Designing a minibinder against a DsrE family protein

A glutamate stands out on one helix of the target, a DsrE family protein from Pasteurellaceae, placing a negative charge near a pair of nonpolar isoleucines. Around them, the site takes in polar helical surface and several loops. The starting binder is a helical protein of 82 residues that meets this site mainly through its first two helices.

Target sequence: MQKILFILNDSPYGGEKTFNGLRFAINLQEDHGKEVDIKLFCFSDSILSGLAGQNPNEGSNVQQLMDILIAQGAEVKLCTSCVKARGLLDAKLIDGVTLGTLDDVSDWTLWADKVISF

Starting binder sequence: SDEELKEELKRRAKKLLAAAHKNALRFASSPEEFDETFAFYKDYFLRFARSQDVSPESIEEIEEYMEELREEYLELFLEEKQ

A model of the two together, with the target as the first chain:
């Protein structure tokens, strides 16, 4: 069992970093799901990936990718202070997404065999 | 066991298709768009399920269960769009 922490930092739209991080995590679960245990932590603008109601006019729907990743068994947390700084504490989150802290990401970093940042 | 893993995958599939239904109710304007949304979610989940230590019989049961849910959600979708 490989324990892998994904850290996202970039906005879900307007670039490819969050999209690439999510599709790589999904691919690991699809091809190696018996061998991987994935946790995903979102900092900065990447916390927008965890909001309910995303419907972009063009490109990949990041909420759909998040829904899939969570159903595959990944645990997802959004940085609480990042959410607070953006005035989003009352926003509706994707089902299965929770808020987390630097203590959580520290615990997850020590838990992980690999840490991959996007 | 196979039975335990099958039941867990069915639970996850149900939660995922509930998310698909919420998405379709908000953003799909036709049965065709509903089908596209559900196909996207269903195809990704079944690829994951096949990577698990679950029997081919259990994969068939999971797929049948997902199709039953899709049919139920389609009825609800059509009622809401009336």
């Amino acid at each position: 069992m490989q324990k892998i922490l994904f850290i996202l930092n970039d906005s879900p739209y307007g670039g490819e970093k969050t999209f690439n991080g999510l599709r790589f995590a999904i691919n690991l679960q699809e091809d190696h799901g018996k061998e991987v245990d994935i946790k995903l932590f979102c900092f900065s603008d990447s916390i927008l990936s965890g909001l309910a109601g995303q419907n972009p006019n063009e490109g990949s729907n990041v909420q759909q990718l998040m829904d899939i990743l969570i159903a595959q068994g990944a645990e997802v947390k959004l940085c609480t202070s990042c959410v607070k700084a953006r005035g989003l504490l009352d926003a509706k989150l994707i089902d299965g997404v929770t808020l987390g802290t630097l203590d959580d990401v520290s615990d997850w970093t020590l838990w992980a065999d690999k840490v991959i940042s996007f | 066991s196979d039975e335990e893993l099958k039941e867990e995958l069915k639970r996850r599939a149900k939660k995922l298709l509930a998310a698909a239904h919420k998405n379709a109710l908000r953003f799909a304007s036709s049965p065709e768009e509903f089908d596209e949304t559900f196909a996207f979610y269903k195809d990704y989940f079944l690829r994951f399920a096949r990577s698990q230590d679950v029997s081919p019989e259990s994969i068939e049961e999971i797929e049948e269960y997902m199709e039953e849910l899709r049919e139920e959600y389609l009825e609800l979708f059509l009622e809401e769009k009336q």

All structures and effects on binding here are computed by a model, not measured. Each trial edits the reference, meaning the best binder so far, which at first is the starting design.

Trial 1. What does Arg12Leu + Phe27His do to the interface? In binder helix 1, Arg12 hydrogen-bonds to the backbone of target Gln72, and Phe27 rests against target Gly53 and Asn55. Prediction: The variant is expected to be a much weaker binder, and the reference stays. Leu12 only grazes target Ala71, while His27 hydrogen-bonds to target Asn55 and the Gln54 backbone. Binder Arg26 settles against target Gly53, and binder Phe45 leaves target Ala71. Losing the arginine's bond may outweigh the gains, but the two edits cannot be judged separately.

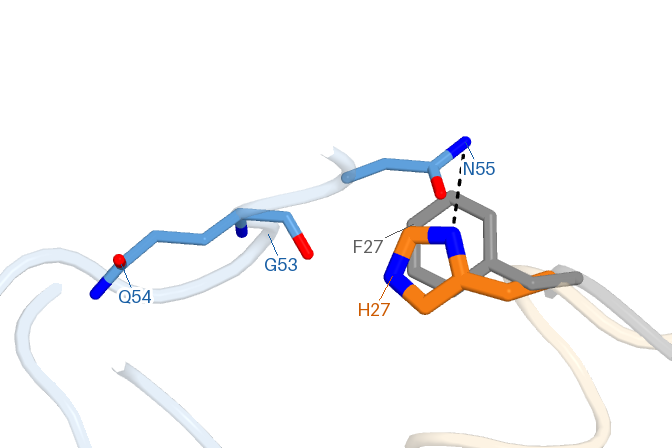
Phe27His is shown with the old side chain in gray, the new one in orange, and target Gly53, Gln54 and Asn55 in blue. These views use one predicted model apiece and draw its polar contacts as dashes; the text goes by what most predictions agree on, which may be fewer bonds.

Trial 2. How does the charge reversal Arg26Glu fare? Arg26, in binder helix 1, makes only glancing contact with target Gly53. Prediction: It scores below the reference and is dropped. Glu26 touches Gly53 just as lightly, so the contacts do not explain the loss.

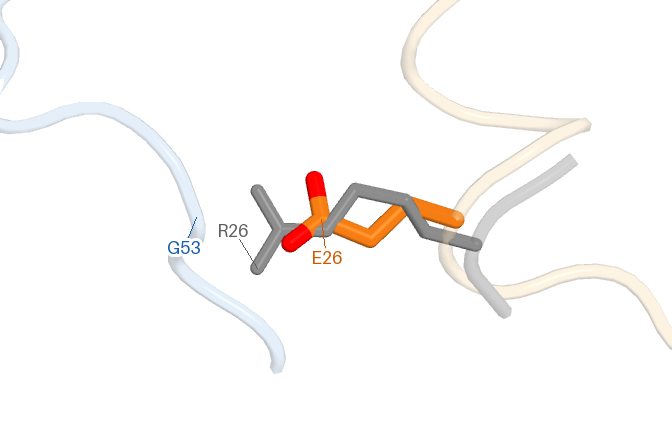
Arg26Glu is shown beside target Gly53.

Trial 3. What follows from Phe40Thr? Phe40, in binder helix 2, lies against target Gln64 and Ile68. Prediction: The modelled interaction gets weaker, so Phe40 stays. Threonine just reaches Gln64 and no longer meets Ile68. It is probably too short to cover the nonpolar surface that the ring buries.

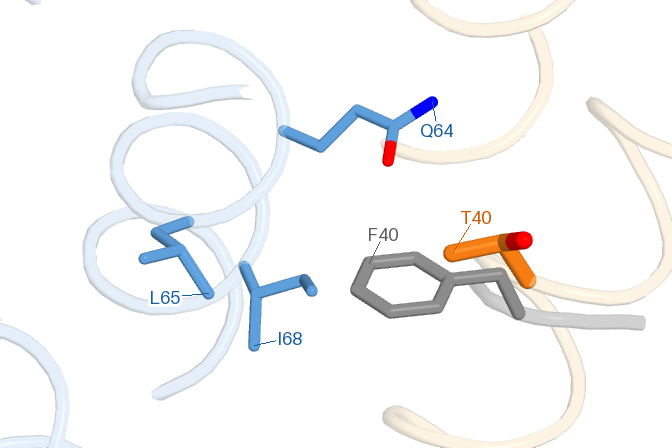
Phe40Thr is shown with target Gln64, Leu65 and Ile68.

Trial 4. What is the effect of Ser51Gly? Ser51, at the end of binder helix 2, hydrogen-bonds to the backbone of target Gln29 and Glu30. Prediction: The edit is expected to help, and it enters the reference. Gly51 only brushes target Glu30 and Lys34, and binder Tyr44 loses its contact with Glu30. These losses do not account for a gain, though glycine may allow a more comfortable turn out of the helix.

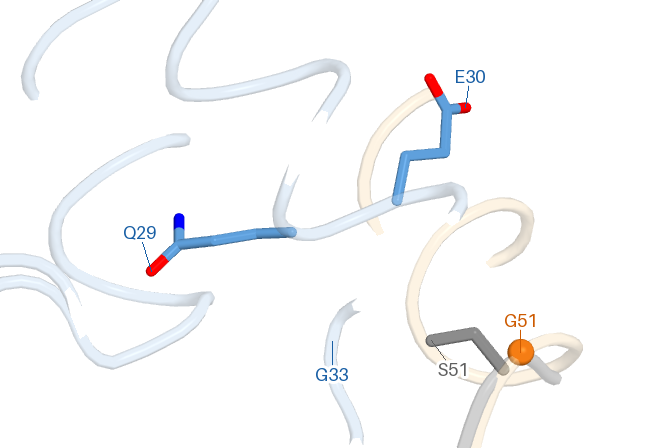
Ser51Gly is shown with target Gln29, Glu30 and Gly33.

Trial 5. How does Asp53Ile compare? Asp53, in a binder loop, lies against target Lys34 and forms a salt bridge with it. Prediction: The variant scores about level with the reference and is not kept. Ile53 retains the contact without the charge pairing. The salt bridge may therefore add little, as is common for charge pairs exposed to water.

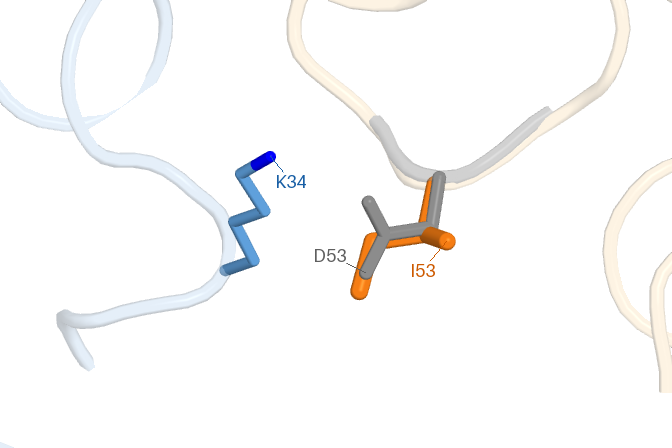
Asp53Ile is shown beside target Lys34.

Trial 6. What happens with Tyr41Met? Tyr41, in binder helix 2, sits against target Gln64 and Asp67 and hydrogen-bonds to the latter. Prediction: A weaker binder is expected, and Tyr41 remains. Met41 contacts target Gln64 and Ile68, and binder Leu16 also reaches Ile68. The added nonpolar contact apparently cannot replace the tyrosine's hold on the aspartate.

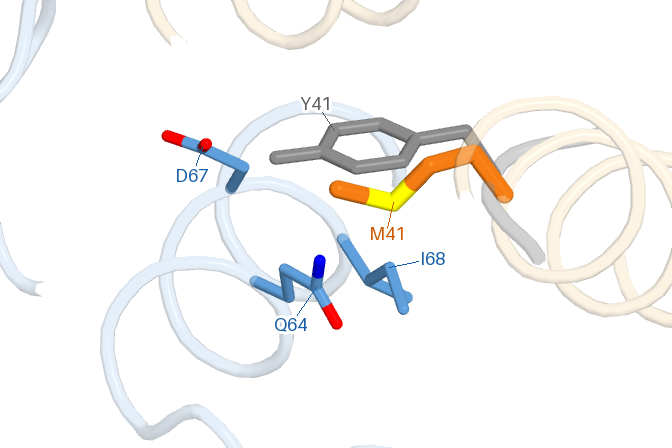
Tyr41Met is shown with target Gln64, Asp67 and Ile68.

Trial 7. What comes of adding a hydroxyl through Phe27Tyr? Binder Phe27 leans on Gly53 and Asn55 in a target loop. Prediction: This edit is expected to hurt and is set aside. Tyr27 keeps both contacts and adds a hydrogen bond to the Gly53 backbone, so the contacts offer no clear cause. Perhaps the bond does not repay the cost of stripping water from the hydroxyl.

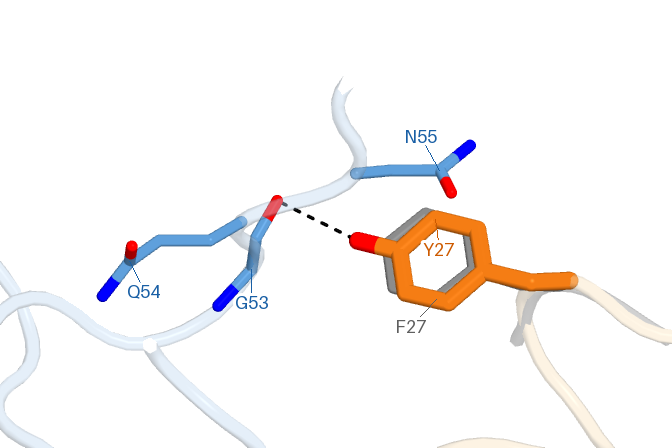
Phe27Tyr is shown with target Gly53, Gln54 and Asn55.

Trial 8. How does the design respond to Phe40Gly + Phe48Val? In binder helix 2, Phe40 covers target Gln64 and Ile68, and Phe48 meets target Gln29 and Gln72. Prediction: The modelled interaction gets much weaker, and neither edit is kept. Gly40 scarcely reaches Gln64, whereas Val48 contacts target Gln29, Glu30 and Gln72. Binder Arg12 gains contacts with target Ala71 and Gln72, while binder Phe45 loses Ala71. Uncovering Ile68 is a likely cost, as in trial 3, but the valine's share is unknown.

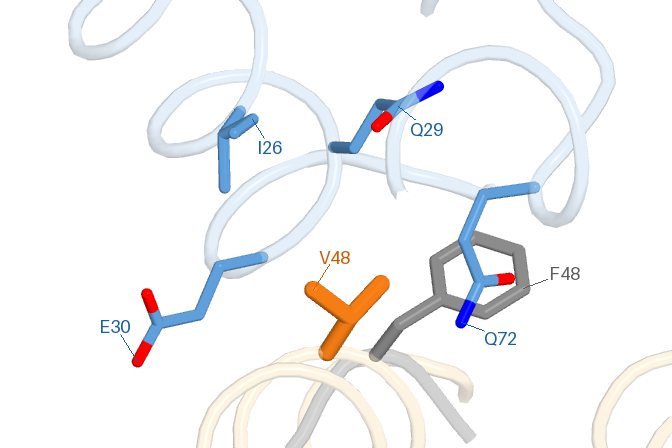
Phe48Val is shown with target Ile26, Gln29, Glu30 and Gln72.

Trial 9. What does Tyr44His change? Tyr44, in binder helix 2, rests on target Ile26 and Ile68. Prediction: The variant is expected to be a much stronger binder and becomes the reference. His44 gives up Ile26, keeps Ile68, and both touches and hydrogen-bonds to target Glu30. Its backbone bonds to target Gln72, and binder Phe40 now reaches target Leu65. The smaller polar ring seems to suit this boundary between charged and nonpolar surface, pairing with the glutamate while still covering an isoleucine.

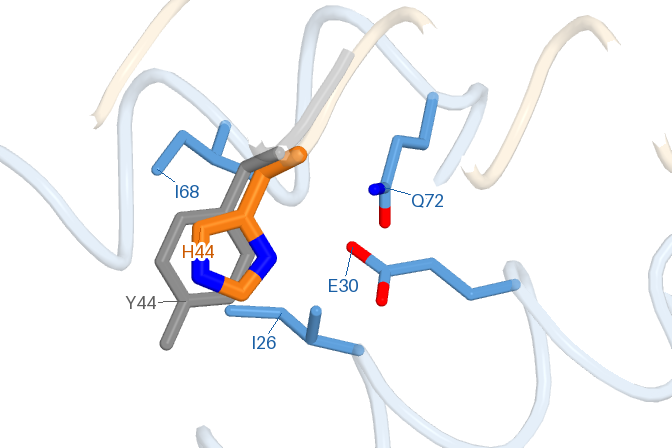
Tyr44His is shown with target Ile26, Glu30, Ile68 and Gln72.

Trial 10. Where does Phe48Tyr leave the design? Binder Phe48 lies against target Gln29 and Gln72. Prediction: The modelled interaction is essentially unchanged, so Phe48 stays. Tyr48 preserves both contacts and hydrogen-bonds to the Gln72 backbone. That bond may simply replace one to water.

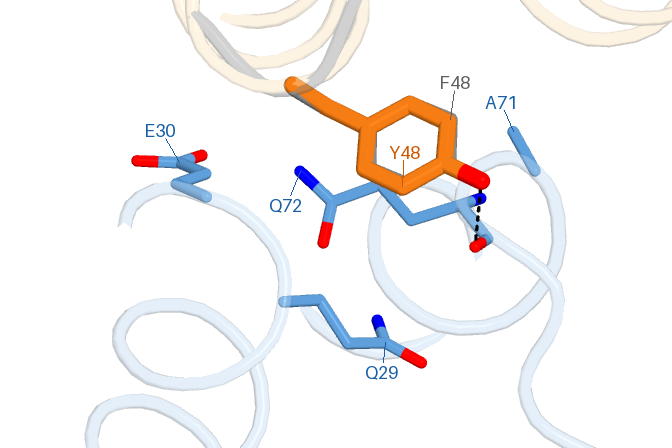
Phe48Tyr is shown with target Gln29, Glu30, Ala71 and Gln72.

Trial 11. What results from Glu63Arg? Glu63, in binder helix 3, has no persistent contact with the target. Prediction: The edit is expected to make little difference and is not adopted. Arg63 finds no lasting partner either, probably because the position lies away from the interface.

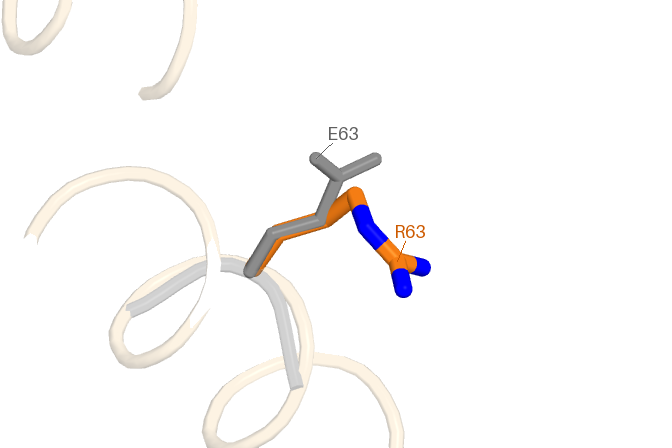
Glu63Arg is shown with no target residue near enough to draw.

Trial 12. How does Arg26Val + Gln52Arg fare? Binder Arg26 grazes target Gly53, and Gln52, in a binder loop, lightly touches target Gly33 and Lys34. Prediction: The pair scores above the reference, and both edits are carried forward. Val26 nestles against target Gly53 and Asn55, bonding to Asn55 through its own backbone. Arg52 lies against Gly33 and hydrogen-bonds to that residue's backbone. Binder Leu16 and Ala19 gain contacts with target Ile68 and Asp67, respectively, and binder Asn23 bonds to target Asn61. The binder may sit more snugly overall, though neither edit can take the credit alone.

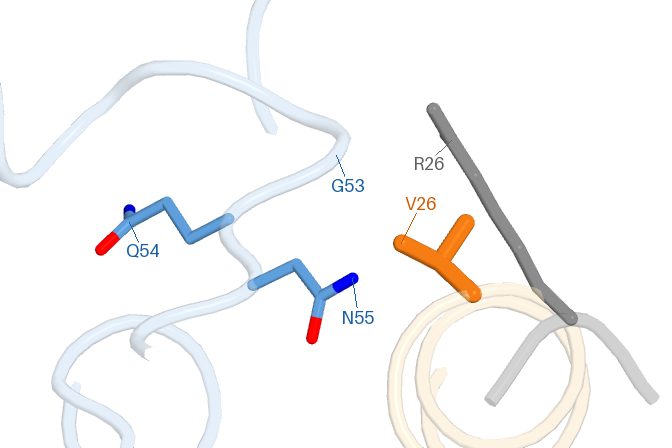
Arg26Val is shown with target Gly53, Gln54 and Asn55.

Trial 13. What is the effect of Val26Ala? Binder Val26 contacts target Gly53 and Asn55, with its backbone bonded to the latter. Prediction: The modelled interaction gets weaker, and valine is retained. Ala26 has no stable target contact, and binder Asn23 loses its bond to target Asn61. Binder Phe27 shifts from target Pro56 and Asn61 to Gly53 and Gln54. Valine's branched side chain probably helps seat this part of the helix on the target loop.

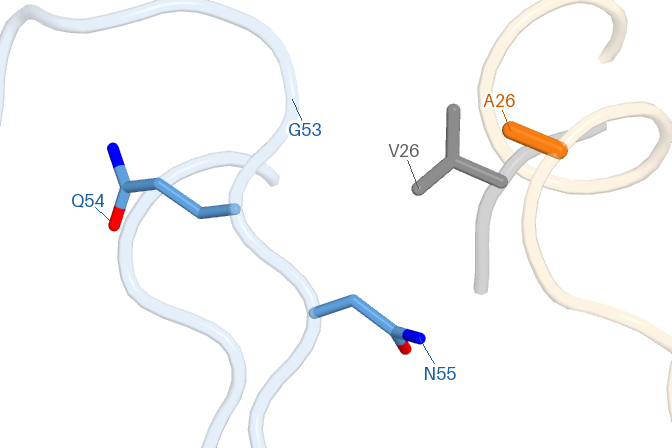
Val26Ala is shown with target Gly53, Gln54 and Asn55.

Trial 14. What does Phe48Tyr do now that the binder carries Val26 and Arg52? Phe48 still meets target Gln29 and Gln72. Prediction: The variant scores about the same as the reference, which stands. Tyr48 again bonds to the Gln72 backbone, but binder Arg12 loses its own bond there. One interaction may be traded for the other.

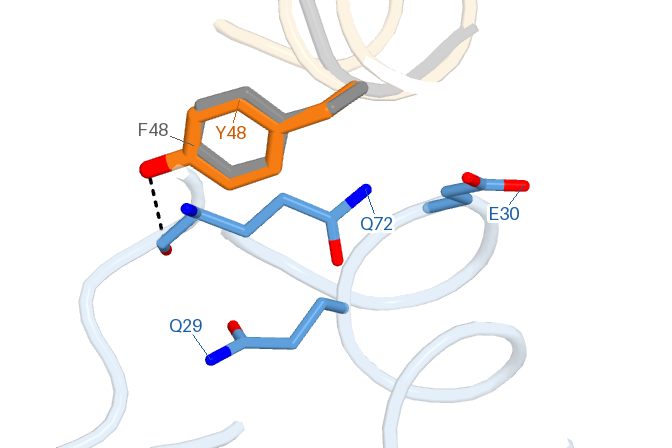
Phe48Tyr is shown with target Gln29, Glu30 and Gln72.

Trial 15. How does Phe27Asn compare? Binder Phe27 now rests on target Asn55, Pro56 and Asn61. Prediction: Binding is expected to stay much the same, and Phe27 remains. Asn27 touches Asn55 and hydrogen-bonds to target Asn61 and the Gln54 backbone. Binder Asn23 settles against target Gln64 but loses its bond to Asn61, and binder Val26 loses its bond to Asn55. Gains and losses appear to cancel, suggesting that this reference can do without a ring here.

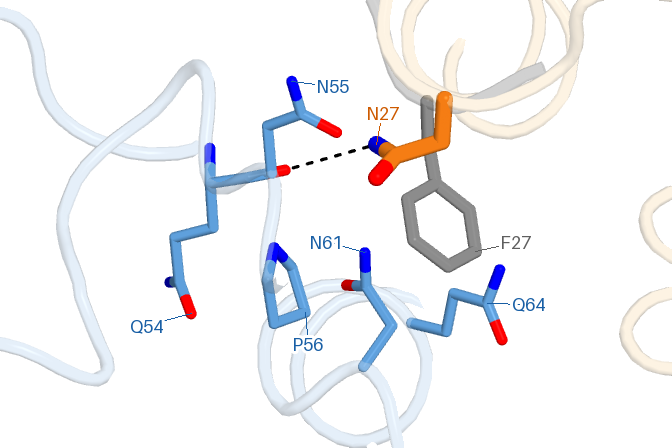
Phe27Asn is shown with target Gln54, Asn55, Pro56, Asn61 and Gln64.

Trial 16. What happens with Asn23Ser? Asn23, in binder helix 1, hydrogen-bonds to target Asn61 and Gln64. Prediction: The modelled interaction holds roughly steady, and the edit is not kept. Ser23 bonds only to Gln64, which suggests that the link to Asn61 is dispensable.

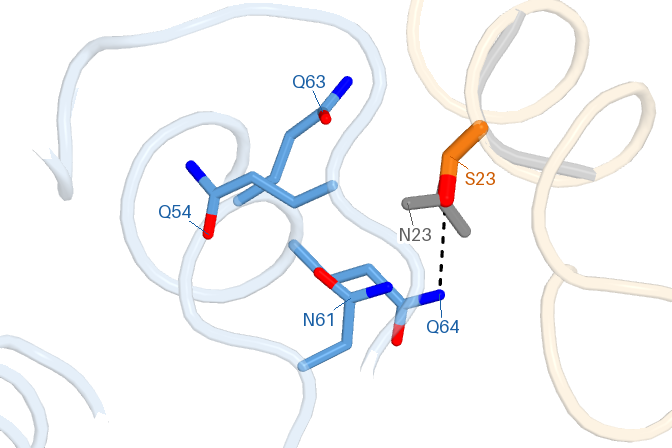
Asn23Ser is shown with target Gln54, Asn61, Gln63 and Gln64.

The best design overall is the reference from trial 12, carrying Arg26Val + Tyr44His + Ser51Gly + Gln52Arg. It is expected to be a much stronger binder than the starting design, and its interface is modelled with confidence.

Final binder sequence: SDEELKEELKRRAKKLLAAAHKNALVFASSPEEFDETFAFYKDHFLRFARGRDVSPESIEEIEEYMEELREEYLELFLEEKQ

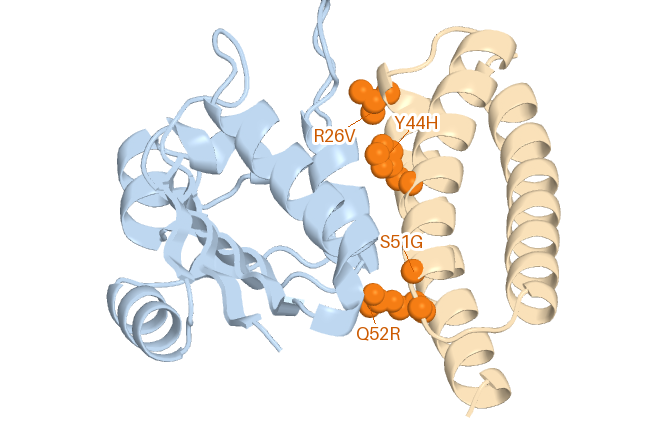
The final complex is shown with the target in pale blue, the binder in pale orange, and side chains that differ from the start as orange spheres.

The predictions favor a binder whose second helix covers target Ile68 while pairing with the acidic residues nearby. That means a large nonpolar ring at binder position 40, a tyrosine at 41 bonded to target Asp67, and above all a histidine at 44 bonded to target Glu30. At the edges, they favor glycine at binder position 51 and valine at 26 against the target's Gly53 and Asn55. Arginine at binder position 52 accompanies that valine, though its separate value is untested.

Some binder positions appear flexible: 48 accepts phenylalanine or tyrosine, 53 aspartate or isoleucine, 23 asparagine or serine, and 27, in the final setting, phenylalanine or asparagine. The predictions argue against small side chains at 40, methionine at 41, glutamate or alanine at 26, tyrosine at 27, and the combination Arg12Leu + Phe27His. An added hydrogen bond is not enough to expect stronger binding, so each should be weighed against the contacts it displaces.